Scientist: A phenylalanine sits in a loop rich in glycine and serine on our target, phosphonoacetate hydrolase from Pseudomonadota. The binder is a nanobody, numbered sequentially rather than by an antibody scheme.

The target sequence is MPDADSSRQIRDSAGNVLQDGDTVTVIKDLKVKGSSFVVKIGTKVKNIRLVEGDHDIDCKIDGFGAMSLKSEFVRKVQD

The starting nanobody is QVQLQESGGGLVQAGGSLRLSCAASGNIFSDMAMGWYRQAPGKEREFVAAILANGRTDYADSVKGRFTISRDNAKNTVYLQMNSLKPEDTAVYYCASVFSGYWGQGTQVTVSS

Predicted starting complex, target first:
Amino acid sequence: MPDADSSRQIRDSAGNVLQDGDTVTVIKDLKVKGSSFVVKIGTKVKNIRLVEGDHDIDCKIDGFGAMSLKSEFVRKVQD
Amino acid sequence: QVQLQESGGGLVQAGGSLRLSCAASGNIFSDMAMGWYRQAPGKEREFVAAILANGRTDYADSVKGRFTISRDNAKNTVYLQMNSLKPEDTAVYYCASVFSGYWGQGTQVTVSS
């Protein structure tokens, strides 16, 4: 029970377990279809929140704003 | 979750103007990147305009200089001002959160010659 918390484990693109408050980087360009707006590969995203549903994390990316991402599009940053 | 509702569509003569509104409600992220898309009968949905949380905007080439996207975060509302309308602008216009996949039900804009 203590070693298996009541929430599901969410893993980044490399299999690292993610937690609320983690910093990640995006591992691919995230584009607005039909627009020149893009979140570039390598963009750092701080203070993520784990979520349920169609996406794995909620975050805020400077300039772009709040969004939801799948964990397979990010990599955890070691401090 | 976020619910989006468009309004302001209708029938207008070529050369006219309309202003569309998109009100966000529910569990709202007032600083989300927002956009407008449109779909004419028998065609794929196409990008019209986007506005980022920091206020930067982008437009499809076909509407640049005629359409202006804006937002009022205090009202959780995004606008599309459409000027110099042409018959080819006839479509259902959808408000969307461009990175998070929330969509409105759409509002019809019909431009007659």

Colleague: That is the target's Phe37, which lies against the nanobody's CDR2, while CDR1 and CDR3 meet the strand around the target's Ala66. All structures and binding effects here are computed, not measured.

Scientist: The starting design is our reference, and mutations are always in the nanobody. What does Ser100His do in CDR3?

Colleague: Serine hydrogen-bonds to the backbone of the target's Ser68. The mutation is expected to hurt. Histidine rests on target Ala66 and Met67 without that bond, and the packing probably cannot compensate.

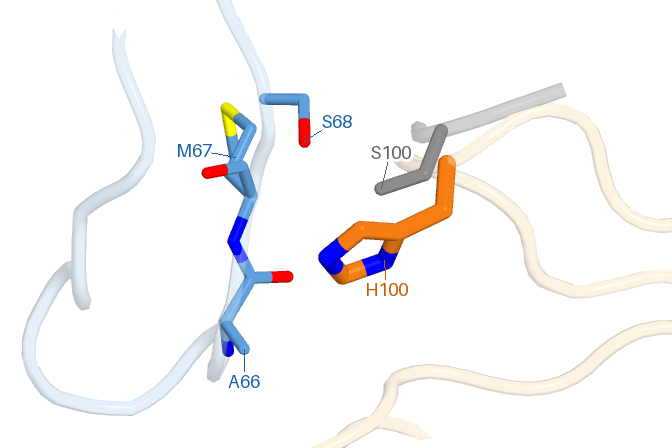
Ser100His near target Ala66, Met67 and Ser68, with the old side chain gray, the new one orange and target residues blue. These views use one predicted model apiece and draw its polar contacts as dashes; the text follows the consensus of the predictions, so the two can differ.

Scientist: And Met32Lys, in CDR1?

Colleague: Methionine only grazes the target's Ala66. This is a predicted loss. Lysine brushes target Ala66 and Ser68, perhaps bringing a charge to the interface without a partner.

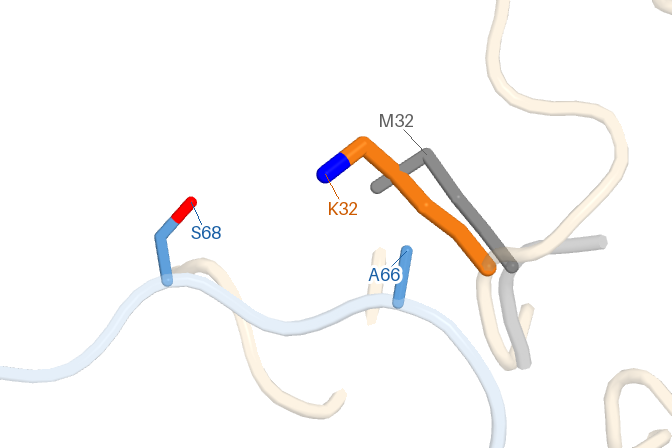
Met32Lys beside target Ala66 and Ser68.

Scientist: What about Asp58Gln, in CDR2?

Colleague: The aspartate hydrogen-bonds to target Ser35 and Ser36, including the latter's backbone, and leans on Phe37. Glutamine is expected to hurt badly. No reliable pose emerges; a longer, neutral side chain presumably suits the serine loop less well.

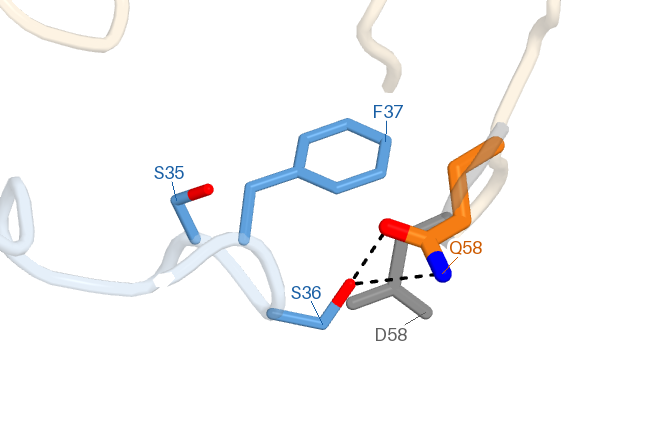
Asp58Gln with target Ser35, Ser36 and Phe37.

Scientist: How does Asp31Gln + Phe99Val fare?

Colleague: CDR1's Asp31 forms a salt bridge with target Lys60 and a backbone bond with Ala66. CDR3's Phe99 sits against target Val32, Val39, Phe64 and Met67. The predicted loss is large, and the pose uncertain. A charge and a hydrophobic ring disappear together, so either could be responsible.

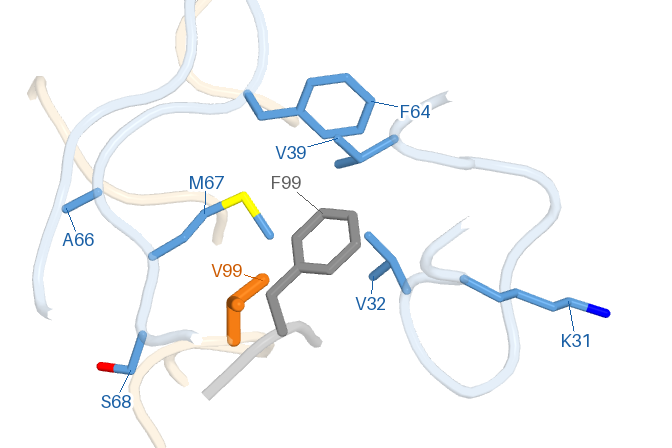
Phe99Val among target residues including Val32, Val39, Phe64 and Met67.

Scientist: Take Leu52Thr + Thr57Asp, both in CDR2.

Colleague: Leu52 lies against target Phe37 and Phe64, while Thr57 hardly reaches Phe37. Together they are expected to hurt. The replacements keep those neighbors, but the nanobody's Asn54 loses hold of target Gly63, despite a new salt bridge from framework Glu44 to target Lys33. Threonine may cover the rings less well, though its effect isn't isolated.

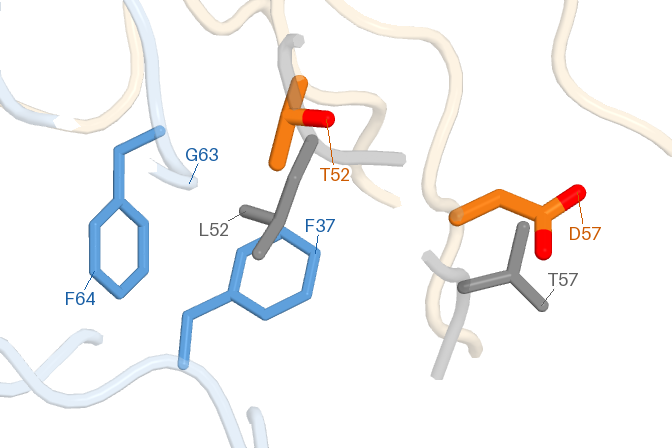
Leu52Thr + Thr57Asp near target Phe37, Gly63 and Phe64.

Scientist: And Leu52Asn + Thr57Ala?

Colleague: Again leucine touches both target rings and threonine skims Phe37. Here the predicted loss is large, with no dependable pose. An amide plausibly sits poorly against aromatic rings, but the alanine could contribute too.

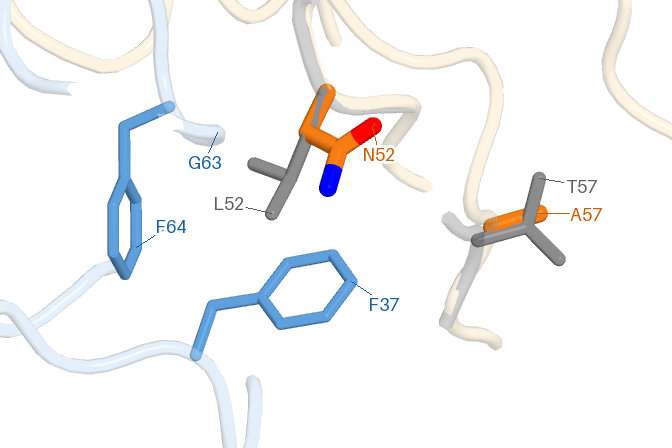
Leu52Asn + Thr57Ala, laid onto the reference pose, near target Phe37, Gly63 and Phe64.

Scientist: What happens with Met32Ile + Asn54Asp?

Colleague: Met32 skims target Ala66, and CDR2's Asn54 rests on target Gly63, bonding backbone to backbone. Essentially no change is predicted, so the reference stays. Isoleucine just reaches target Phe64, and aspartate keeps the Gly63 contacts, since a backbone bond needs no particular side chain.

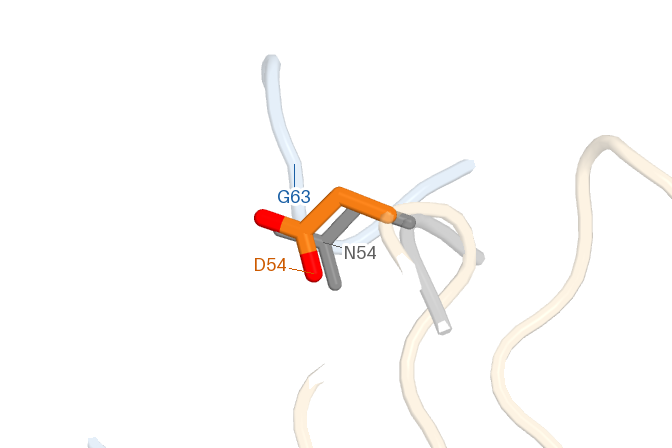
Asn54Asp beside target Gly63.

Scientist: How about Asp58Ser?

Colleague: This replaces the aspartate holding target Ser35 and Ser36 next to Phe37. A large loss is predicted, and the binder has no settled placement. With glutamine also faring poorly, the loop seems to need both aspartate's reach and its carboxylate.

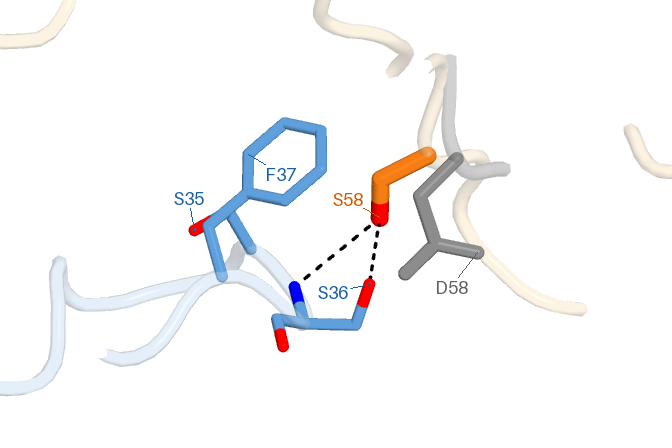
Asp58Ser with target Ser35, Ser36 and Phe37.

Scientist: What does Ala33Tyr do in CDR1?

Colleague: Alanine makes only glancing contact with target Phe64 and Ala66. Tyrosine is expected to hurt severely. There is no trustworthy pose to inspect, but the space may be too tight for its bulk.

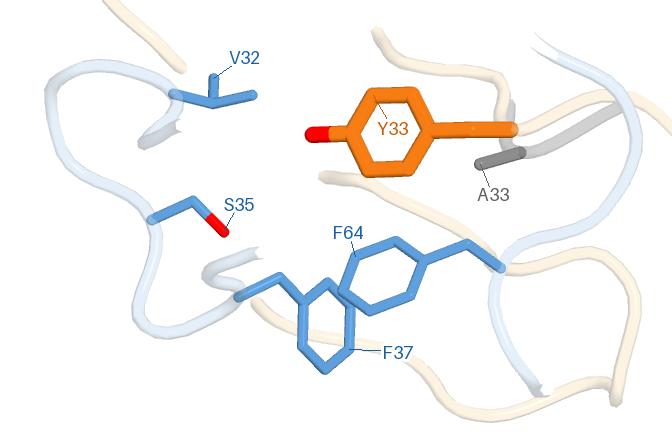
Ala33Tyr near target Val32, Ser35, Phe37 and Phe64.

Scientist: And Ala33Pro + Arg56Lys?

Colleague: Ala33 has that same light contact, and CDR2's Arg56 lies on target Phe37. The pair is a predicted gain and becomes the reference. Proline nestles against target Phe64 and Gly65, lysine stays on Phe37, and the nanobody's Asn54 adds a bond to the backbone of target Gly63. Proline may fill a small gap and stiffen CDR1, though the credit can't be divided.

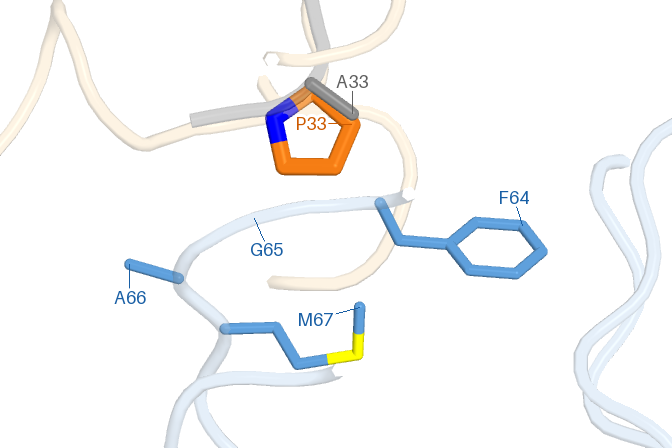
Ala33Pro against target Phe64, Gly65, Ala66 and Met67.

Scientist: From there, what about Met32Ser?

Colleague: Methionine now rests on target Ala66. Serine is expected to help, and it is carried forward. It hydrogen-bonds to that residue's backbone, while framework Tyr37 gains a bond to the backbone of target Lys33. A short hydroxyl apparently satisfies the strand in a way that methionine, lysine and isoleucine do not.

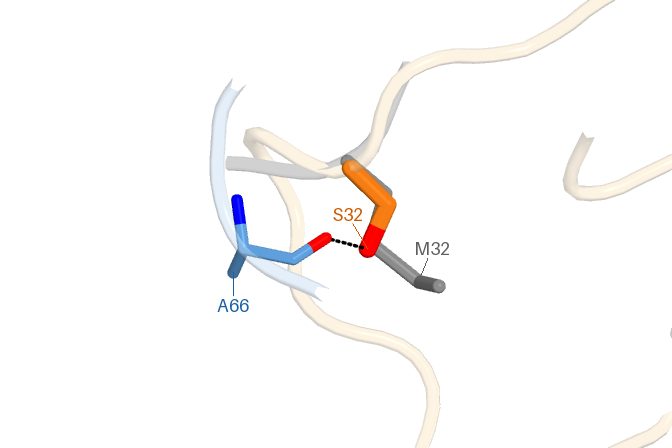
Met32Ser beside target Ala66.

Scientist: What comes of Asn54Asp + Phe99Thr?

Colleague: Asn54 bonds to target Gly63, and Phe99 contacts target Leu30, Val32, Val39, Phe64 and Met67. This step brings a large predicted loss. Threonine reaches only Met67, aspartate loses the added Gly63 bond, and the nanobody's Ser32 lets go of target Ala66. An emptied hydrophobic pocket is a plausible cause, but neither mutation appears alone.

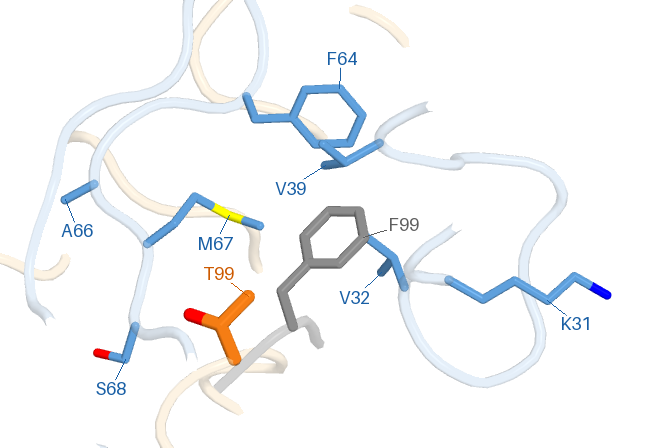
Phe99Thr among target residues including Val32, Val39, Phe64 and Met67.

Scientist: And Phe29Asp + Val98Met?

Colleague: CDR1's Phe29 touches the target's Asp58 and Ala66, and CDR3's Val98 touches the target's Val32. The prediction is about level, so neither is kept. Aspartate retains the Ala66 contact and methionine the Val32 contact, which may explain the tolerance.

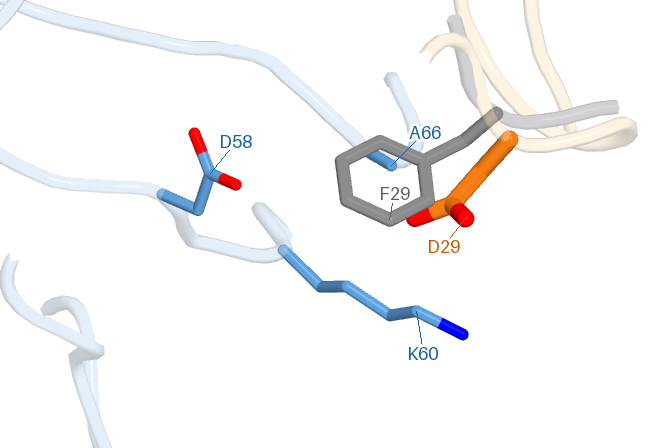
Phe29Asp near target Asp58, Lys60 and Ala66.

Scientist: How does Leu52Ile + Ser100Asn compare?

Colleague: Leu52 covers target Phe37 and Phe64, while Ser100 now bonds to target His55 as well as Ser68. They are expected to hurt. Isoleucine keeps both rings, and asparagine keeps Ser68 and touches Met67, but the bonds from nanobody positions 100 and 102 to target His55 vanish. Either mutation might shift the fit.

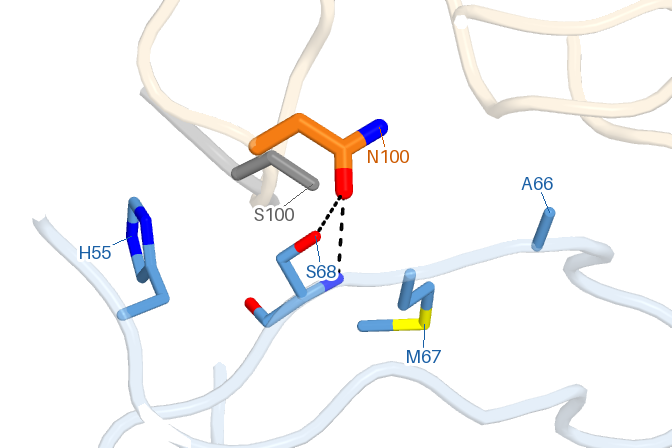
Ser100Asn near target His55, Ala66, Met67 and Ser68.

Scientist: What about Thr57Ile + Ser100Asp?

Colleague: Thr57 skims target Phe37, and Ser100 holds target His55 and Ser68. No real change is predicted, and the reference stands. Isoleucine remains peripheral, while aspartate preserves serine's bonds, which may matter more than the residue's identity.

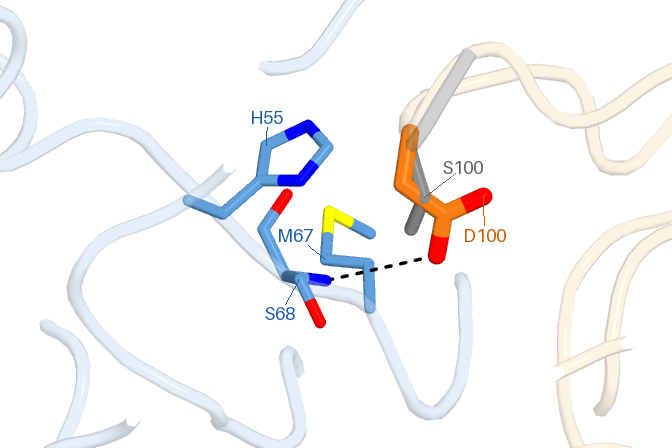
Ser100Asp with target His55, Met67 and Ser68.

Scientist: And Val98Leu + Phe99Trp?

Colleague: Val98 meets target Val32, and Phe99 occupies the hydrophobic pocket beside it. This is a predicted gain, giving a new reference. Leucine stays on Val32. Tryptophan keeps the pocket contacts, extends to target Phe37 and Val38, and hydrogen-bonds to the backbone of Leu30. Its larger ring and NH donor seem well suited, though leucine may share the credit.

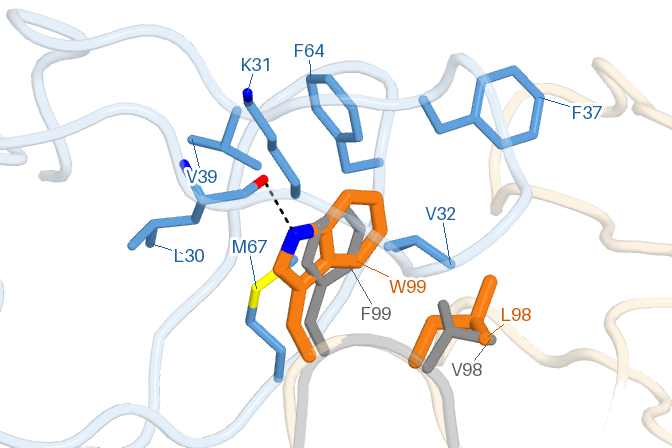
Val98Leu + Phe99Trp among target residues including Leu30, Val32, Phe37 and Met67.

Scientist: What does Leu98Met do?

Colleague: Leucine lies against target Val32. The swap is expected to hurt greatly. Methionine still touches Val32, but elsewhere the nanobody's Phe29 loses target Ala66, Pro33 loses Phe64, and Asn54 loses a bond to Gly63. The contacts don't explain so large a drop. Methionine seemed tolerated earlier beside the nanobody's Phe99, so context may matter.

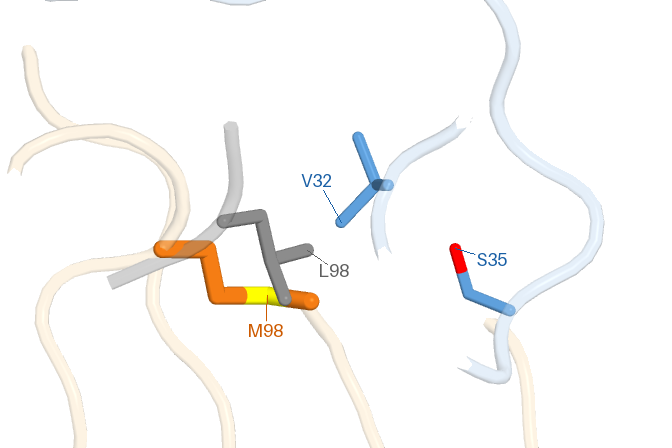
Leu98Met near target Val32 and Ser35.

Scientist: And Tyr102Phe, in CDR3?

Colleague: Tyrosine leans on target His55. The predicted effect is neutral, and tyrosine stays. Phenylalanine makes no lasting target contact, suggesting this edge contributes little.

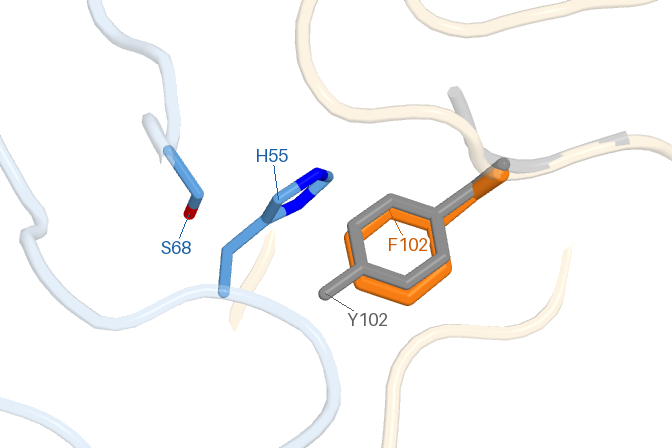
Tyr102Phe near target His55 and Ser68.

Scientist: What about Pro33Ala + Lys56Arg?

Colleague: Proline sits on target Phe64 and Gly65, and lysine on Phe37. Restoring the starting residues gives a predicted loss. Arginine still lies on Phe37, but alanine only brushes Phe64 and Ala66. That fits a role for proline's packing without separating the pair.

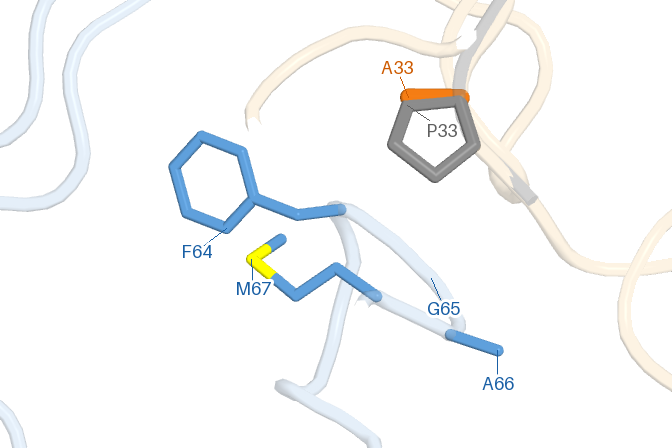
Pro33Ala beside target Phe64, Gly65, Ala66 and Met67.

Scientist: Which design comes out best overall?

Colleague: The one carrying Met32Ser + Ala33Pro + Arg56Lys + Val98Leu + Phe99Trp, a large predicted gain over the start, with a confidently modelled interface.

Its sequence is QVQLQESGGGLVQAGGSLRLSCAASGNIFSDSPMGWYRQAPGKEREFVAAILANGKTDYADSVKGRFTISRDNAKNTVYLQMNSLKPEDTAVYYCASLWSGYWGQGTQVTVSS

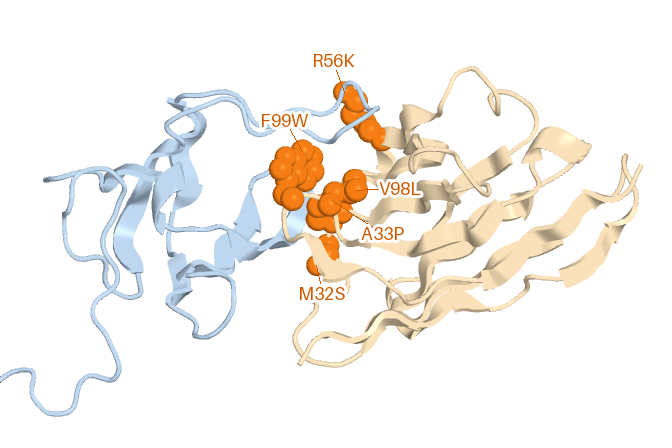
The final complex, with the target pale blue, the nanobody pale orange and side chains that differ from the start as orange spheres.

Scientist: So what does this target want from a binder?

Colleague: The predictions favor aspartate at nanobody position 58 for the target's serine loop, and a large aromatic at 99 for the pocket around target Val32, Phe64 and Met67, best as tryptophan with leucine at 98. They favor leucine at 52 against target Phe37 and Phe64, and proline at 33 paired with lysine at 56. Small polar residues at 32 and 100 suit the exposed backbone of target Ala66 and Ser68. The nanobody's Asp31 keeps its salt bridge to target Lys60, though its contribution is never isolated, while nanobody positions 29, 57 and 102 look more forgiving.

In the binder, the predictions argue against glutamine or serine at 58, tyrosine at 33, lysine at 32, histidine at 100, and methionine at 98 beside the tryptophan. Less certainly, since those mutations come in pairs, they also disfavor polar residues at 52 and small ones at 99.